# Redesigning an antibody Fv against a rose EF-hand protein

The target is a putative serine/threonine-protein phosphatase with EF-hands from Rosa chinensis.

Target sequence: MGRKDQTKPQKPEIMQKGVPYTRQQIIDIFKGYDKNGDGKLSWDEVKAAFAKLGALLPDYRAWRGRRCADADKDGFISLETELNELVTYTLELKYTPRSN

Starting Fv, numbered sequentially along each chain: VH: EVKLVESGGGLVKPGGSLKLSCTASGIILETSRMSWVRQIPEKRLEWVASISVNGNTYYPDSVKGRFTISRDNVRNILYLQMSSLRSEDTALYYCARHAPFDYWGQGTLVTVSS VL: DIVMTQAAFSNPVTLGTSASISCRSTKSLLHDGGKIFLYWYLQKPGQSPQLLIYQLSKRASGVPDRFSSSGSGTDFTLRISRVEAEDVGVYYCAQFHDDVFTFGGGTKLEIK

Backbone model:
Amino acid sequence: MGRKDQTKPQKPEIMQKGVPYTRQQIIDIFKGYDKNGDGKLSWDEVKAAFAKLGALLPDYRAWRGRRCADADKDGFISLETELNELVTYTLELKYTPRSN
Amino acid sequence: EVKLVESGGGLVKPGGSLKLSCTASGIILETSRMSWVRQIPEKRLEWVASISVNGNTYYPDSVKGRFTISRDNVRNILYLQMSSLRSEDTALYYCARHAPFDYWGQGTLVTVSS
Amino acid sequence: DIVMTQAAFSNPVTLGTSASISCRSTKSLLHDGGKIFLYWYLQKPGQSPQLLIYQLSKRASGVPDRFSSSGSGTDFTLRISRVEAEDVGVYYCAQFHDDVFTFGGGTKLEIK
């Protein structure tokens, strides 16, 4: 059954330029970087997610985001327990979907 | 093997506009973070614009609203559109890869003078 | 913005001896966990700047190990052991914080 989340977002509204990513879009981006499917994000995976989001210096943002979210200090971000803090940090940066 | 070549500098009056170009080879701009940095010769360096891989742009307050960084991914050219130019914008303008600033061009001189 | 301050000239050094170049920030660059986003660049006469040091203490590719960098908080030092004639130029520190880069004013290395 999954989460209490009710619906998928409408695709055309998600692609509007100048409109920041929604919380759910940011969640989906981070989840998409769990390449080995172990339910955790490595340092490199967090950097890659910030690069996709449009960070000027992905290393910097990954470091800052990890400091906010890595509660058990194991050097990974748990998708089940720690992702919410990382997403909250990222949402405040107001990244927008943009074409390259 | 990386080569960045700036062009489009010149003399312009205050309030004028100028568009700089940076032709890149040995790197792919579509997958690179890129910047413009300016310098009065042998004096202060100042970061003035950056573009991320996904096209988000960043500027310091000194040029925000007057300068626009952009790129042509097909031709592999980075641009800086400058408007409302002021005498303090006089500088040598470098194109640089933002990793940060690990490759630099030779610069193109912009002179803003009455 | 964070202001980075450098003296315009180093103390003159004899070739083969050590030099130190100082840089100070108006705000602590120390992040939780000890991470510092501080950078050093060298501009040799007639050339574009080149990256020497990134993230406080990491040498860029091809930079010899006689270049080192340390510091914490607001005070940073680039050290050059066994100074060579090719080390002549202007050394800039720079910092990154909240999507803003700022450079120091540069320090010219003087040899004897």
């Amino acid at each position: 059954m999954g989460r209490k989340d009710q619906t998928k977002p409408q695709k055309p509204e998600i692609m509007q330029k100048g409109v920041p990513y929604t919380r759910q879009q940011i969640i989906d981006i981070f989840k998409g970087y769990d390449k080995n499917g172990d339910g955790k994000l490595s340092w490199d995976e967090v950097k890659a997610a910030f690069a996709k989001l449009g960070a000027l210096l992905p290393d910097y943002r990954a470091w800052r985001g990890r400091r906010c979210a890595d509660a058990d200090k194991d050097g990974f971000i748990s998708l089940e327990t720690e992702l919410n803090e990382l997403v909250t940090y990222t949402l405040e940066l107001k990244y927008t979907p943009r074409s390259n | 093997e990386v080569k960045l070549v700036e062009s489009g500098g010149g003399l312009v009056k205050p309030g004028g506009s100028l568009k700089l170009s940076c032709t890149a080879s040995g790197i792919i701009l579509e997958t690179s973070r890129m910047s413009w940095v300016r310098q009065i010769p042998e004096k202060r360096l100042e970061w003035v614009a950056s573009i991320s891989v996904n096209g988000n742009t960043y500027y310091p307050d000194s040029v925000k609203g007057r300068f626009t960084i952009s790129r042509d991914n097909v031709r592999n050219i980075l641009y800086l559109q400058m408007s409302s130019l002021r005498s303090e914008d006089t500088a040598l303008y470098y194109c640089a890869r933002h990793a940060p600033f690990d490759y630099w061009g030779q610069g193109t001189l912009v002179t803003v003078s009455s | 913005d964070i202001v980075m301050t450098q003296a315009a000239f180093s103390n003159p050094v004899t070739l083969g001896t050590s030099a130190s170049i100082s840089c100070r920030s108006t705000k602590s660059l120390l992040h939780d966990g000890g991470k510092i986003f501080l950078y050093w660049y060298l501009q040799k006469p007639g050339q574009s700047p080149q990256l020497l040091i990134y993230q406080l203490s990491k040498r860029a590719s091809g930079v010899p190990d006689r270049f080192s960098s340390s510091g914490s908080g607001t005070d940073f030092t680039l050290r050059i052991s066994r100074v060579e004639a090719e080390d002549v130029g202007v050394y800039y520190c720079a910092q990154f914080h909240d999507d803003v880069f700022t450079f120091g004013g540069g320090t010219k290395l003087e040899i004897k």

Every structure and outcome here comes from computational prediction rather than measurement.

## 1. VH R33K, VH N56L and VL F96Y

VH Arg33 hydrogen-bonds to the target's Leu56 backbone and rests against Leu56 and Pro58. VH Asn56 only grazes the target, while VL Phe96 covers target Leu56, Leu57 and Tyr60. The short version: likely worse binding than the starting design.

VH Lys33 keeps the hydrogen bond but loses Pro58, VH Leu56 meets target Gly54 and Arg98, and VL Tyr96 keeps the same partners. VL His31 also leaves Tyr60, but no single change clearly explains the decline.

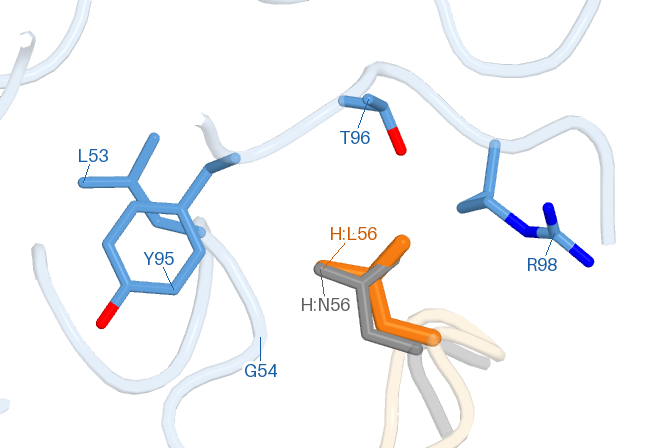
VH N56L beside target Gly54, Tyr95 and Arg98, with the old side chain gray, the new one orange and target residues blue. In every panel, a dashed line is a polar contact in that particular model; the text counts only contacts that most of the models share.

## 2. VH N54Y, VH G55Q and VL F96L

In CDR-H2, VH Asn54 hydrogen-bonds to the backbone of target Lys52 and Leu53, and VH Gly55 skims the target's C-terminus. VL Phe96 lies against target Leu56, Leu57 and Tyr60. For this variant, the model expects binding to fall sharply.

No reliable complex emerges. Larger side chains may crowd CDR-H2, or the lost aromatic ring in VL may matter.

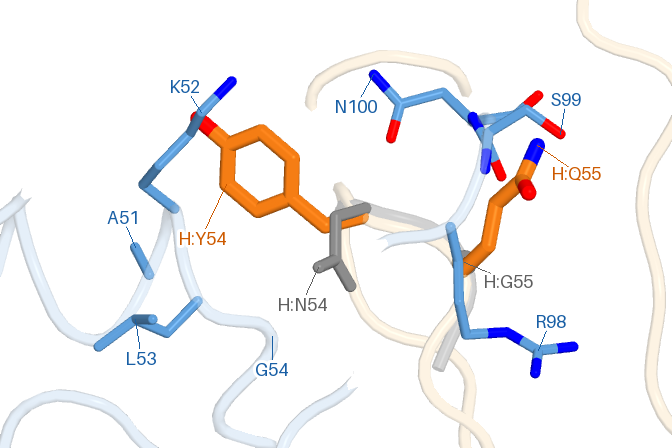
VH N54Y and G55Q laid onto the earlier pose, near target Lys52, Leu53 and Arg98.

## 3. VH S50G, VH H98W and VL D99L

VH Ser50 and VH His98 both touch target Leu56, and VL Asp99 forms a salt bridge with target Arg61. Computed for these substitutions: much weaker binding.

The Fv shifts. VH Trp98 reaches Leu56 and Leu57, but VH Gly50 nearly loses Leu56, and VL Leu99 cannot pair with Arg61. The tryptophan's bulk and the missing charge are both plausible causes.

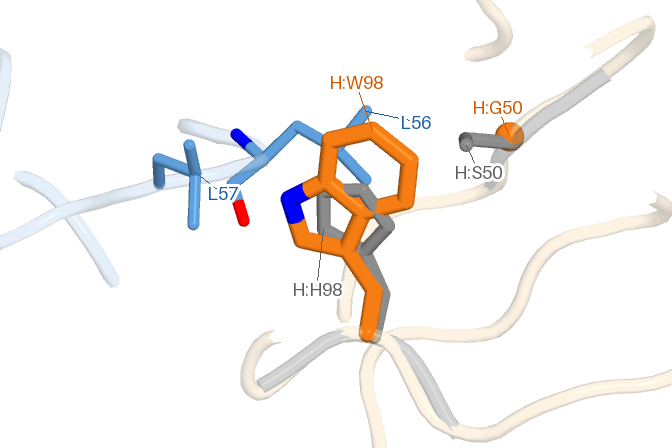
VH H98W and S50G around target Leu56 and Leu57, with the old binder laid onto the new pose.

## 4. VH P100I, VL F37N and VL H97L

VL Phe37, in CDR-L1, sits against target Asp59, Tyr60 and Trp63. VL His97 brushes target Tyr60 and Arg64, and VH Pro100 has no steady partner. The predicted outcome is a large loss of affinity.

The model cannot place this Fv with confidence. A small, polar asparagine is probably a poor stand-in for a ring among aromatic neighbors, although the other substitutions may contribute.

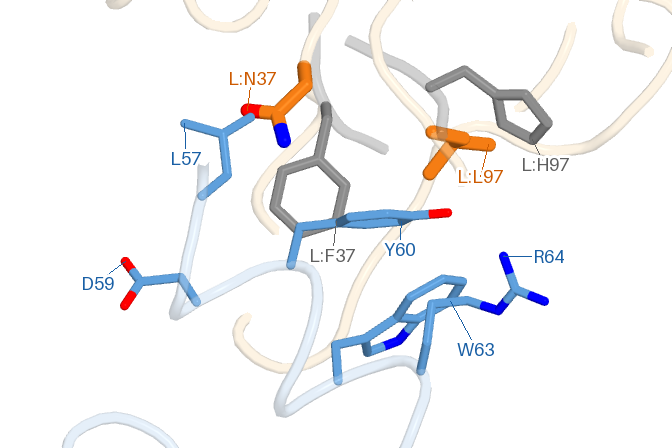
VL F37N and H97L beside target Asp59, Tyr60, Trp63 and Arg64.

## 5. VH E30R, VH Y58L and VL F37S

VH Glu30 grazes target Asn100. VH Tyr58 hydrogen-bonds to the target's Gly54 backbone and leans on Leu56, while VL Phe37 faces target Tyr60 and Trp63. Introduced into this binder, the trio is a major setback for predicted binding.

Again there is no trustworthy pose. Stripping aromatic rings from both chains is a likely cause, though the charge reversal cannot be excluded.

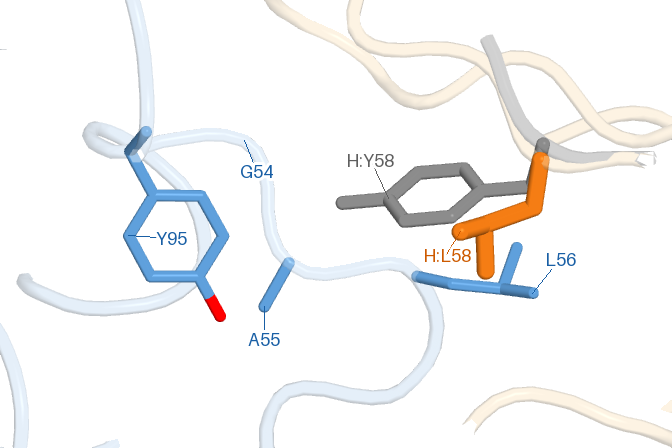
VH Y58L laid onto the earlier pose, near target Gly54, Leu56 and Tyr95.

## 6. VH R33S, VH N54D and VL D99N

VH Arg33 holds target Leu56 and Pro58, VH Asn54 bonds to the target backbone at Lys52 and Leu53, and VL Asp99 pairs with target Arg61. In short, binding is predicted to worsen.

VH Ser33 hardly reaches the target. VH Asp54 touches Lys52 without the backbone bonds, plausibly because aspartate lacks asparagine's hydrogen-bond donor. VL Asn99 keeps a hydrogen bond to Arg61 but gives up the charge pairing.

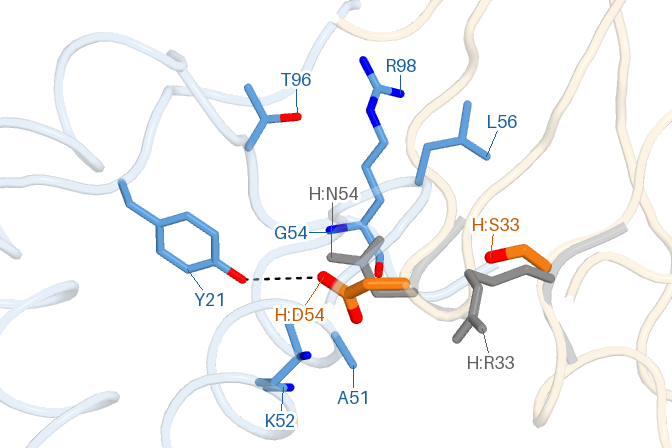
VH N54D and R33S near target Lys52, Gly54 and Leu56.

## 7. VH V53P, VL Y39T and VL D98L

VL Asp98, in CDR-L3, hydrogen-bonds to target Tyr60 and forms salt bridges with Arg61 and Arg64. VH Val53 and VL Tyr39 merely brush target Asn100 and Leu57, respectively. The model expects binding to fall.

VL Leu98 retains only its backbone bond to Tyr60, the other new residues make no steady contact, and VH Arg33 lets go of target Leu56. A hydrophobic side chain probably suits these arginines poorly.

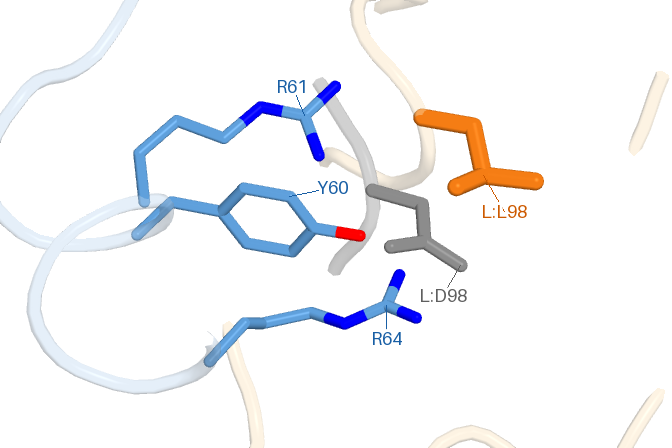
VL D98L beside target Tyr60, Arg61 and Arg64.

## 8. VH R33P, VH N56Q and VH A99G

VH Arg33 contacts target Leu56 and Pro58, VH Asn56 skims the target around Gly54 and Thr96, and VH Ala99 has no steady partner. Computed for this variant: tighter binding. All three substitutions carry forward as the best design so far.

The pose shifts. VH Gln56 hydrogen-bonds to the backbone of target Lys94 and Thr96 and lies against Tyr95, suggesting that its extra methylene supplies useful reach. VH Pro33 still touches target Leu56, and VH Gly99 grazes Leu57. VH Glu30 gains a salt bridge to target Arg98, and VH Asn54 bonds to the Thr96 backbone. This grip on the C-terminal loop seems to outweigh lost hydrogen bonds to target Gly54, though no substitution can take sole credit.

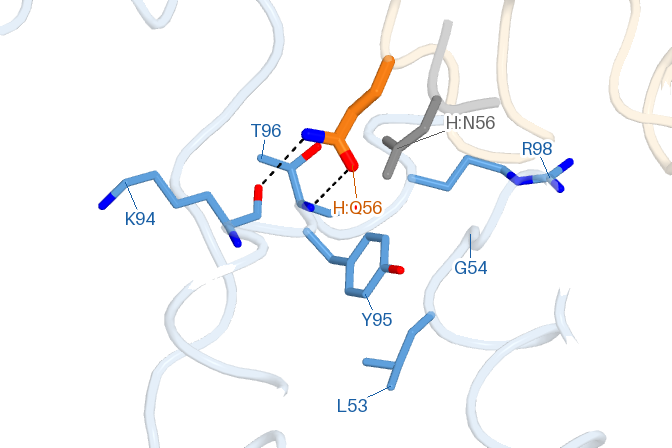
VH N56Q beside target Lys94, Tyr95 and Thr96.

## 9. VH S52W, VH Y58R and VL G33L

VH Ser52 now only brushes target Gly54 and Leu56. VH Tyr58 rests on that leucine, and VL Gly33 skims target Trp63. The predicted outcome is a steep loss of affinity against the best design so far.

The model settles on no dependable arrangement. Tryptophan may not fit so near the target backbone, and arginine would put a charge beside a hydrophobic side chain.

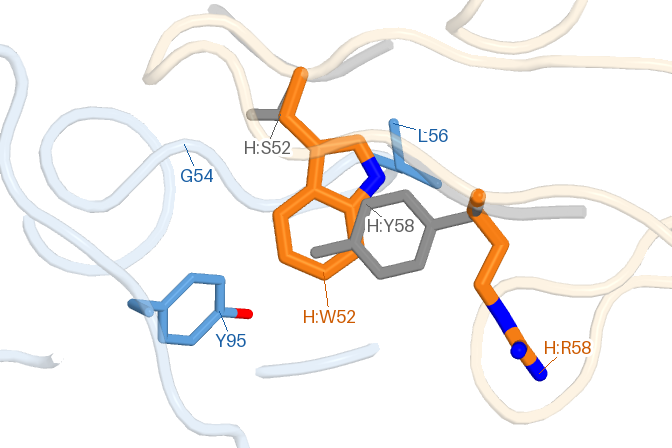
VH S52W and Y58R near target Gly54, Leu56 and Tyr95.

## 10. VH T31D, VH S52N and VL F96Y

VH Thr31 makes no steady contact, VH Ser52 sits at the edge of target Gly54, and VL Phe96 touches target Leu57 and Tyr60. Introduced together, these substitutions improve predicted binding, and all join the best design so far.

VH Asn52 nestles against Gly54 and hydrogen-bonds to its backbone, restoring a bond lost in variant 8. VH Asp31 stays clear of the target, and VL Tyr96 keeps phenylalanine's partners. The asparagine is the most visible explanation, but it is not tested alone.

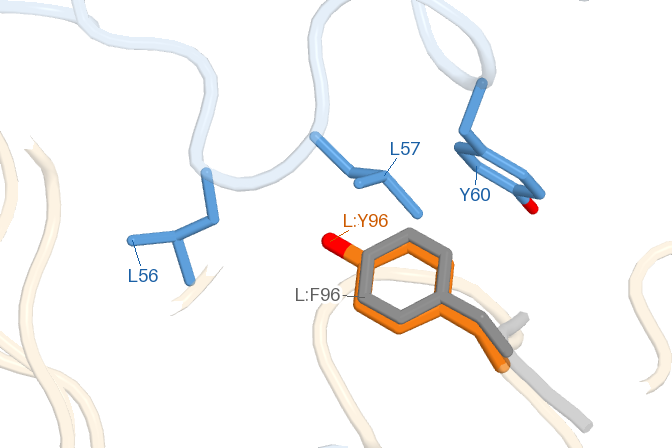
VL F96Y beside target Leu56, Leu57 and Tyr60.

## 11. VH V53I, VH P100G and VL K35I

The backbone of VH Val53 hydrogen-bonds to target Arg98. VH Pro100 grazes target Leu57, and VL Lys35 lies along target Trp63. The short version: likely no change in predicted binding, so nothing carries forward.

VH Ile53 keeps the bond and adds contact with target Lys52 and Gly54, while VH Gly100 stays marginal. VL Ile35 still meets Trp63, suggesting that this contact depends more on hydrocarbon than on charge.

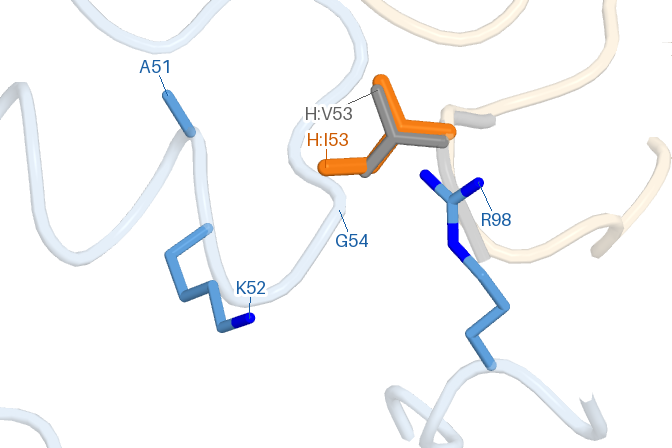
VH V53I near target Lys52, Gly54 and Arg98.

## 12. VH P33D, VH N54G and VL Y96F

VH Pro33 rests on target Leu56. VH Asn54 bonds to the backbone of target Leu53 and Thr96 and touches Pro97 and Arg98. VL Tyr96 meets target Leu57 and Tyr60. The model expects binding to fall a long way.

No credible pose remains. Glycine cannot bridge the target's loops as asparagine does, and aspartate brings a charge toward Leu56. Both are likelier causes than VL Phe96, which earlier designs accommodate.

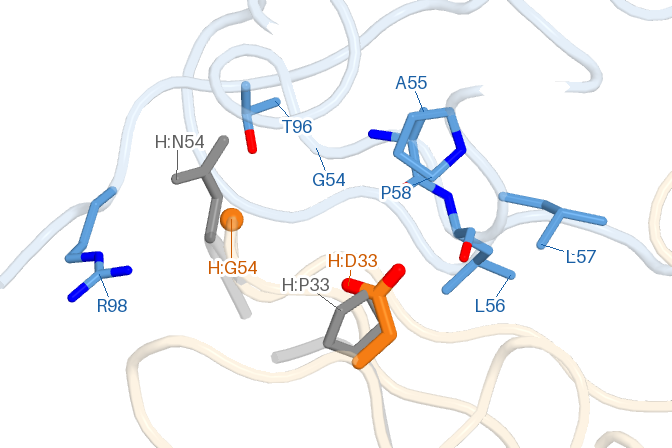
VH N54G and P33D laid onto the earlier pose, near target Leu56, Thr96 and Arg98.

## 13. VH V53I, VL L30P and VL H97D

VH Val53 bonds through its backbone to target Arg98, VL Leu30 has no steady partner, and VL His97 hydrogen-bonds to target Tyr60. Computed for this set: essentially unaltered binding. The best design so far stands.

VH Ile53 again reaches target Lys52 and Gly54, and VL Pro30 meets target Trp63. VL Asp97 bonds to Tyr60, while VL Asp98 loses its side-chain bond there. The gains and losses may cancel, or each may matter little.

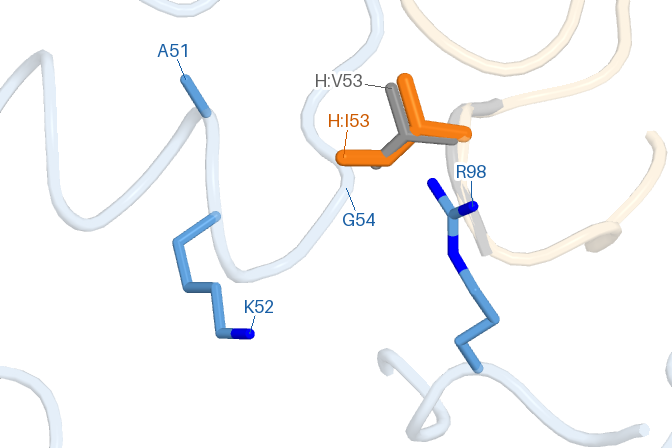
VH V53I with target Ala51, Lys52, Gly54 and Arg98.

## 14. VH N54L, VH T57Q and VL D32L

VH Asn54 links the backbones of target Leu53 and Thr96. VH Thr57 skims target Ile14 and Met15, and VL Asp32 touches target Arg67. The predicted outcome is a large drop in affinity.

VH Leu54 fills much the same site without hydrogen bonds, and VH Gln56 loses Thr96 too. The other new side chains make only glancing contact. Leucine is close to asparagine in size, so the amide is probably what this site needs.

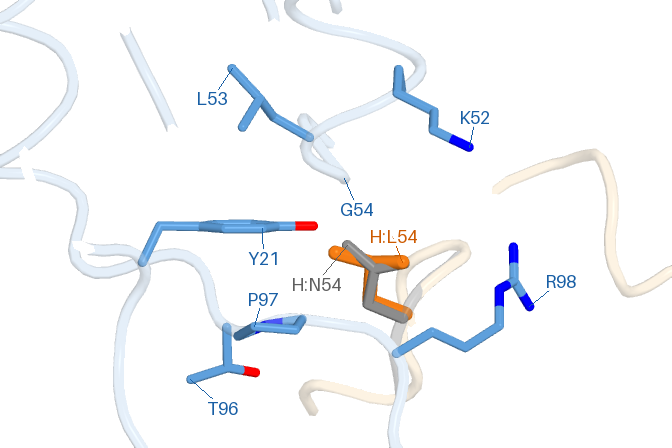
VH N54L among target Leu53, Gly54, Thr96 and Arg98.

## 15. VH N52V, VH Y59H and VL D32G

VH Asn52 bonds to the target's Gly54 backbone, VH Tyr59 touches target Met15, and VL Asp32 meets target Arg67. In this binder, the substitutions are a setback for predicted binding.

VH Val52 contacts target Gly54 and Leu56 without the bond, and the other positions lose Met15 and Arg67. The Fv shifts, gaining backbone bonds elsewhere but breaking the salt bridge from VH Glu30 to target Arg98, apparently a poor trade.

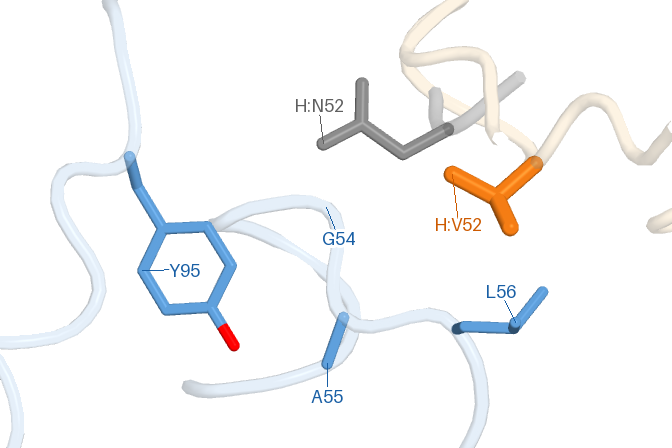
VH N52V beside target Gly54, Ala55 and Leu56.

## 16. VH Y58F, VL Y39R and VL Y96D

VH Tyr58 leans on target Leu56, VL Tyr39 grazes target Leu57, and VL Tyr96 covers Leu57 and Tyr60. For this variant, the model expects binding to fall.

VH Phe58 preserves its contact, VL Arg39 finds no steady partner, and VL Asp96 loses Tyr60. Replacing aromatic rings with charges near Leu57 seems more costly than removing the VH hydroxyl.

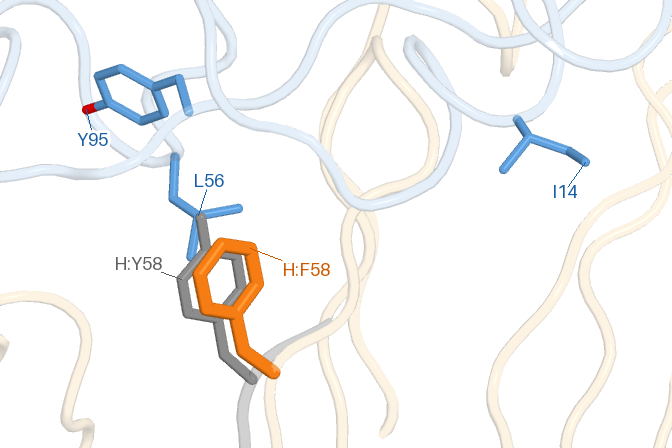
VH Y58F near target Ile14, Leu56 and Tyr95.

## 17. VL F37L, VL D98A and VL D99F

VL Phe37 spans target Asp59, Tyr60 and Trp63. VL Asp98 pairs with target Arg61 and Arg64, and VL Asp99 also pairs with Arg61. Computed for these substitutions: far weaker binding.

In a shifted pose, VL Leu37 keeps only Tyr60 and VL Ala98 disengages. VL Phe99 touches target Glu13, Ile14, Met15 and Leu56, but that packing apparently cannot replace the salt bridges and aromatic contacts.

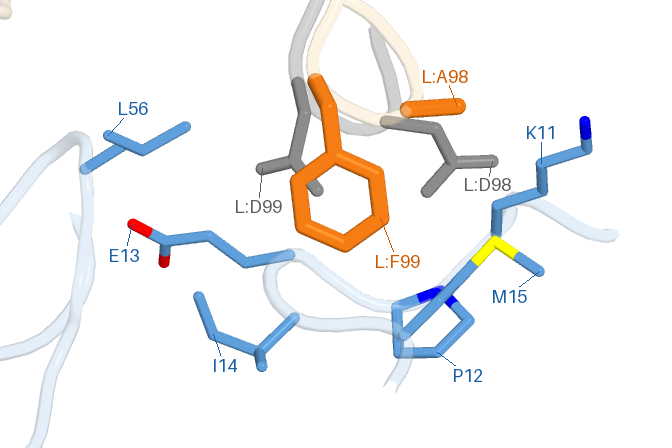
VL D99F and D98A near target Glu13, Ile14, Met15 and Leu56, with the old binder laid onto the new pose.

## What this target wants from a binder

The overall best is variant 10, which carries VH T31D, R33P, S52N, N56Q and A99G, plus VL F96Y. It is predicted to bind far better than the start, through a confidently modelled interface.

Final Fv: VH: EVKLVESGGGLVKPGGSLKLSCTASGIILEDSPMSWVRQIPEKRLEWVASINVNGQTYYPDSVKGRFTISRDNVRNILYLQMSSLRSEDTALYYCARHGPFDYWGQGTLVTVSS VL: DIVMTQAAFSNPVTLGTSASISCRSTKSLLHDGGKIFLYWYLQKPGQSPQLLIYQLSKRASGVPDRFSSSGSGTDFTLRISRVEAEDVGVYYCAQYHDDVFTFGGGTKLEIK

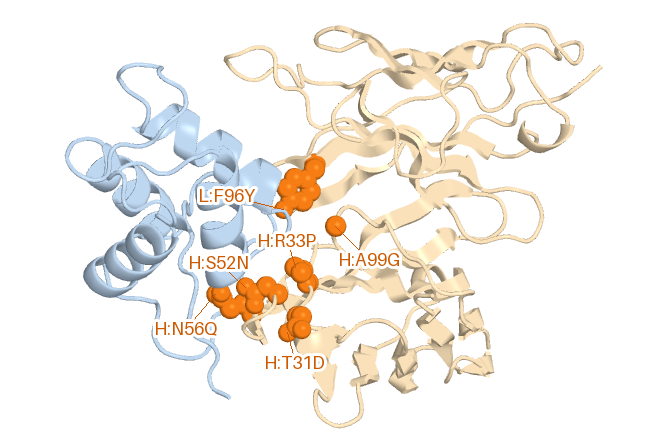
The final complex, with the target pale blue, the binder pale orange and side chains that differ from the start as orange spheres.

Because substitutions always come in groups, the preferences at each position are inferences. The predictions favor amide side chains in CDR-H2 that hydrogen-bond to the target's backbone: VH Asn52 to Gly54, VH Asn54 to Leu53 and Thr96, and VH Gln56 to Lys94 and Thr96. Every variant that replaces VH Asn54 fares worse.

Around target Leu56, they favor a snug, uncharged lining of VH Pro33, Ser50, Tyr58 and His98. Against target Leu57, Tyr60 and Trp63, they favor aromatic rings at VL 37 and 96. The target's arginines call for acids, with VL Asp98 and Asp99 facing Arg61 and Arg64, and VH Glu30 facing Arg98.

VH 53 and VL 35 appear to accept isoleucine without benefit. The predictions argue against neutralizing VL Asp98 or Asp99, shrinking the interface's aromatic rings, placing bulky rings at VH 52 or 54, and adding charges beside target Leu56 and Leu57.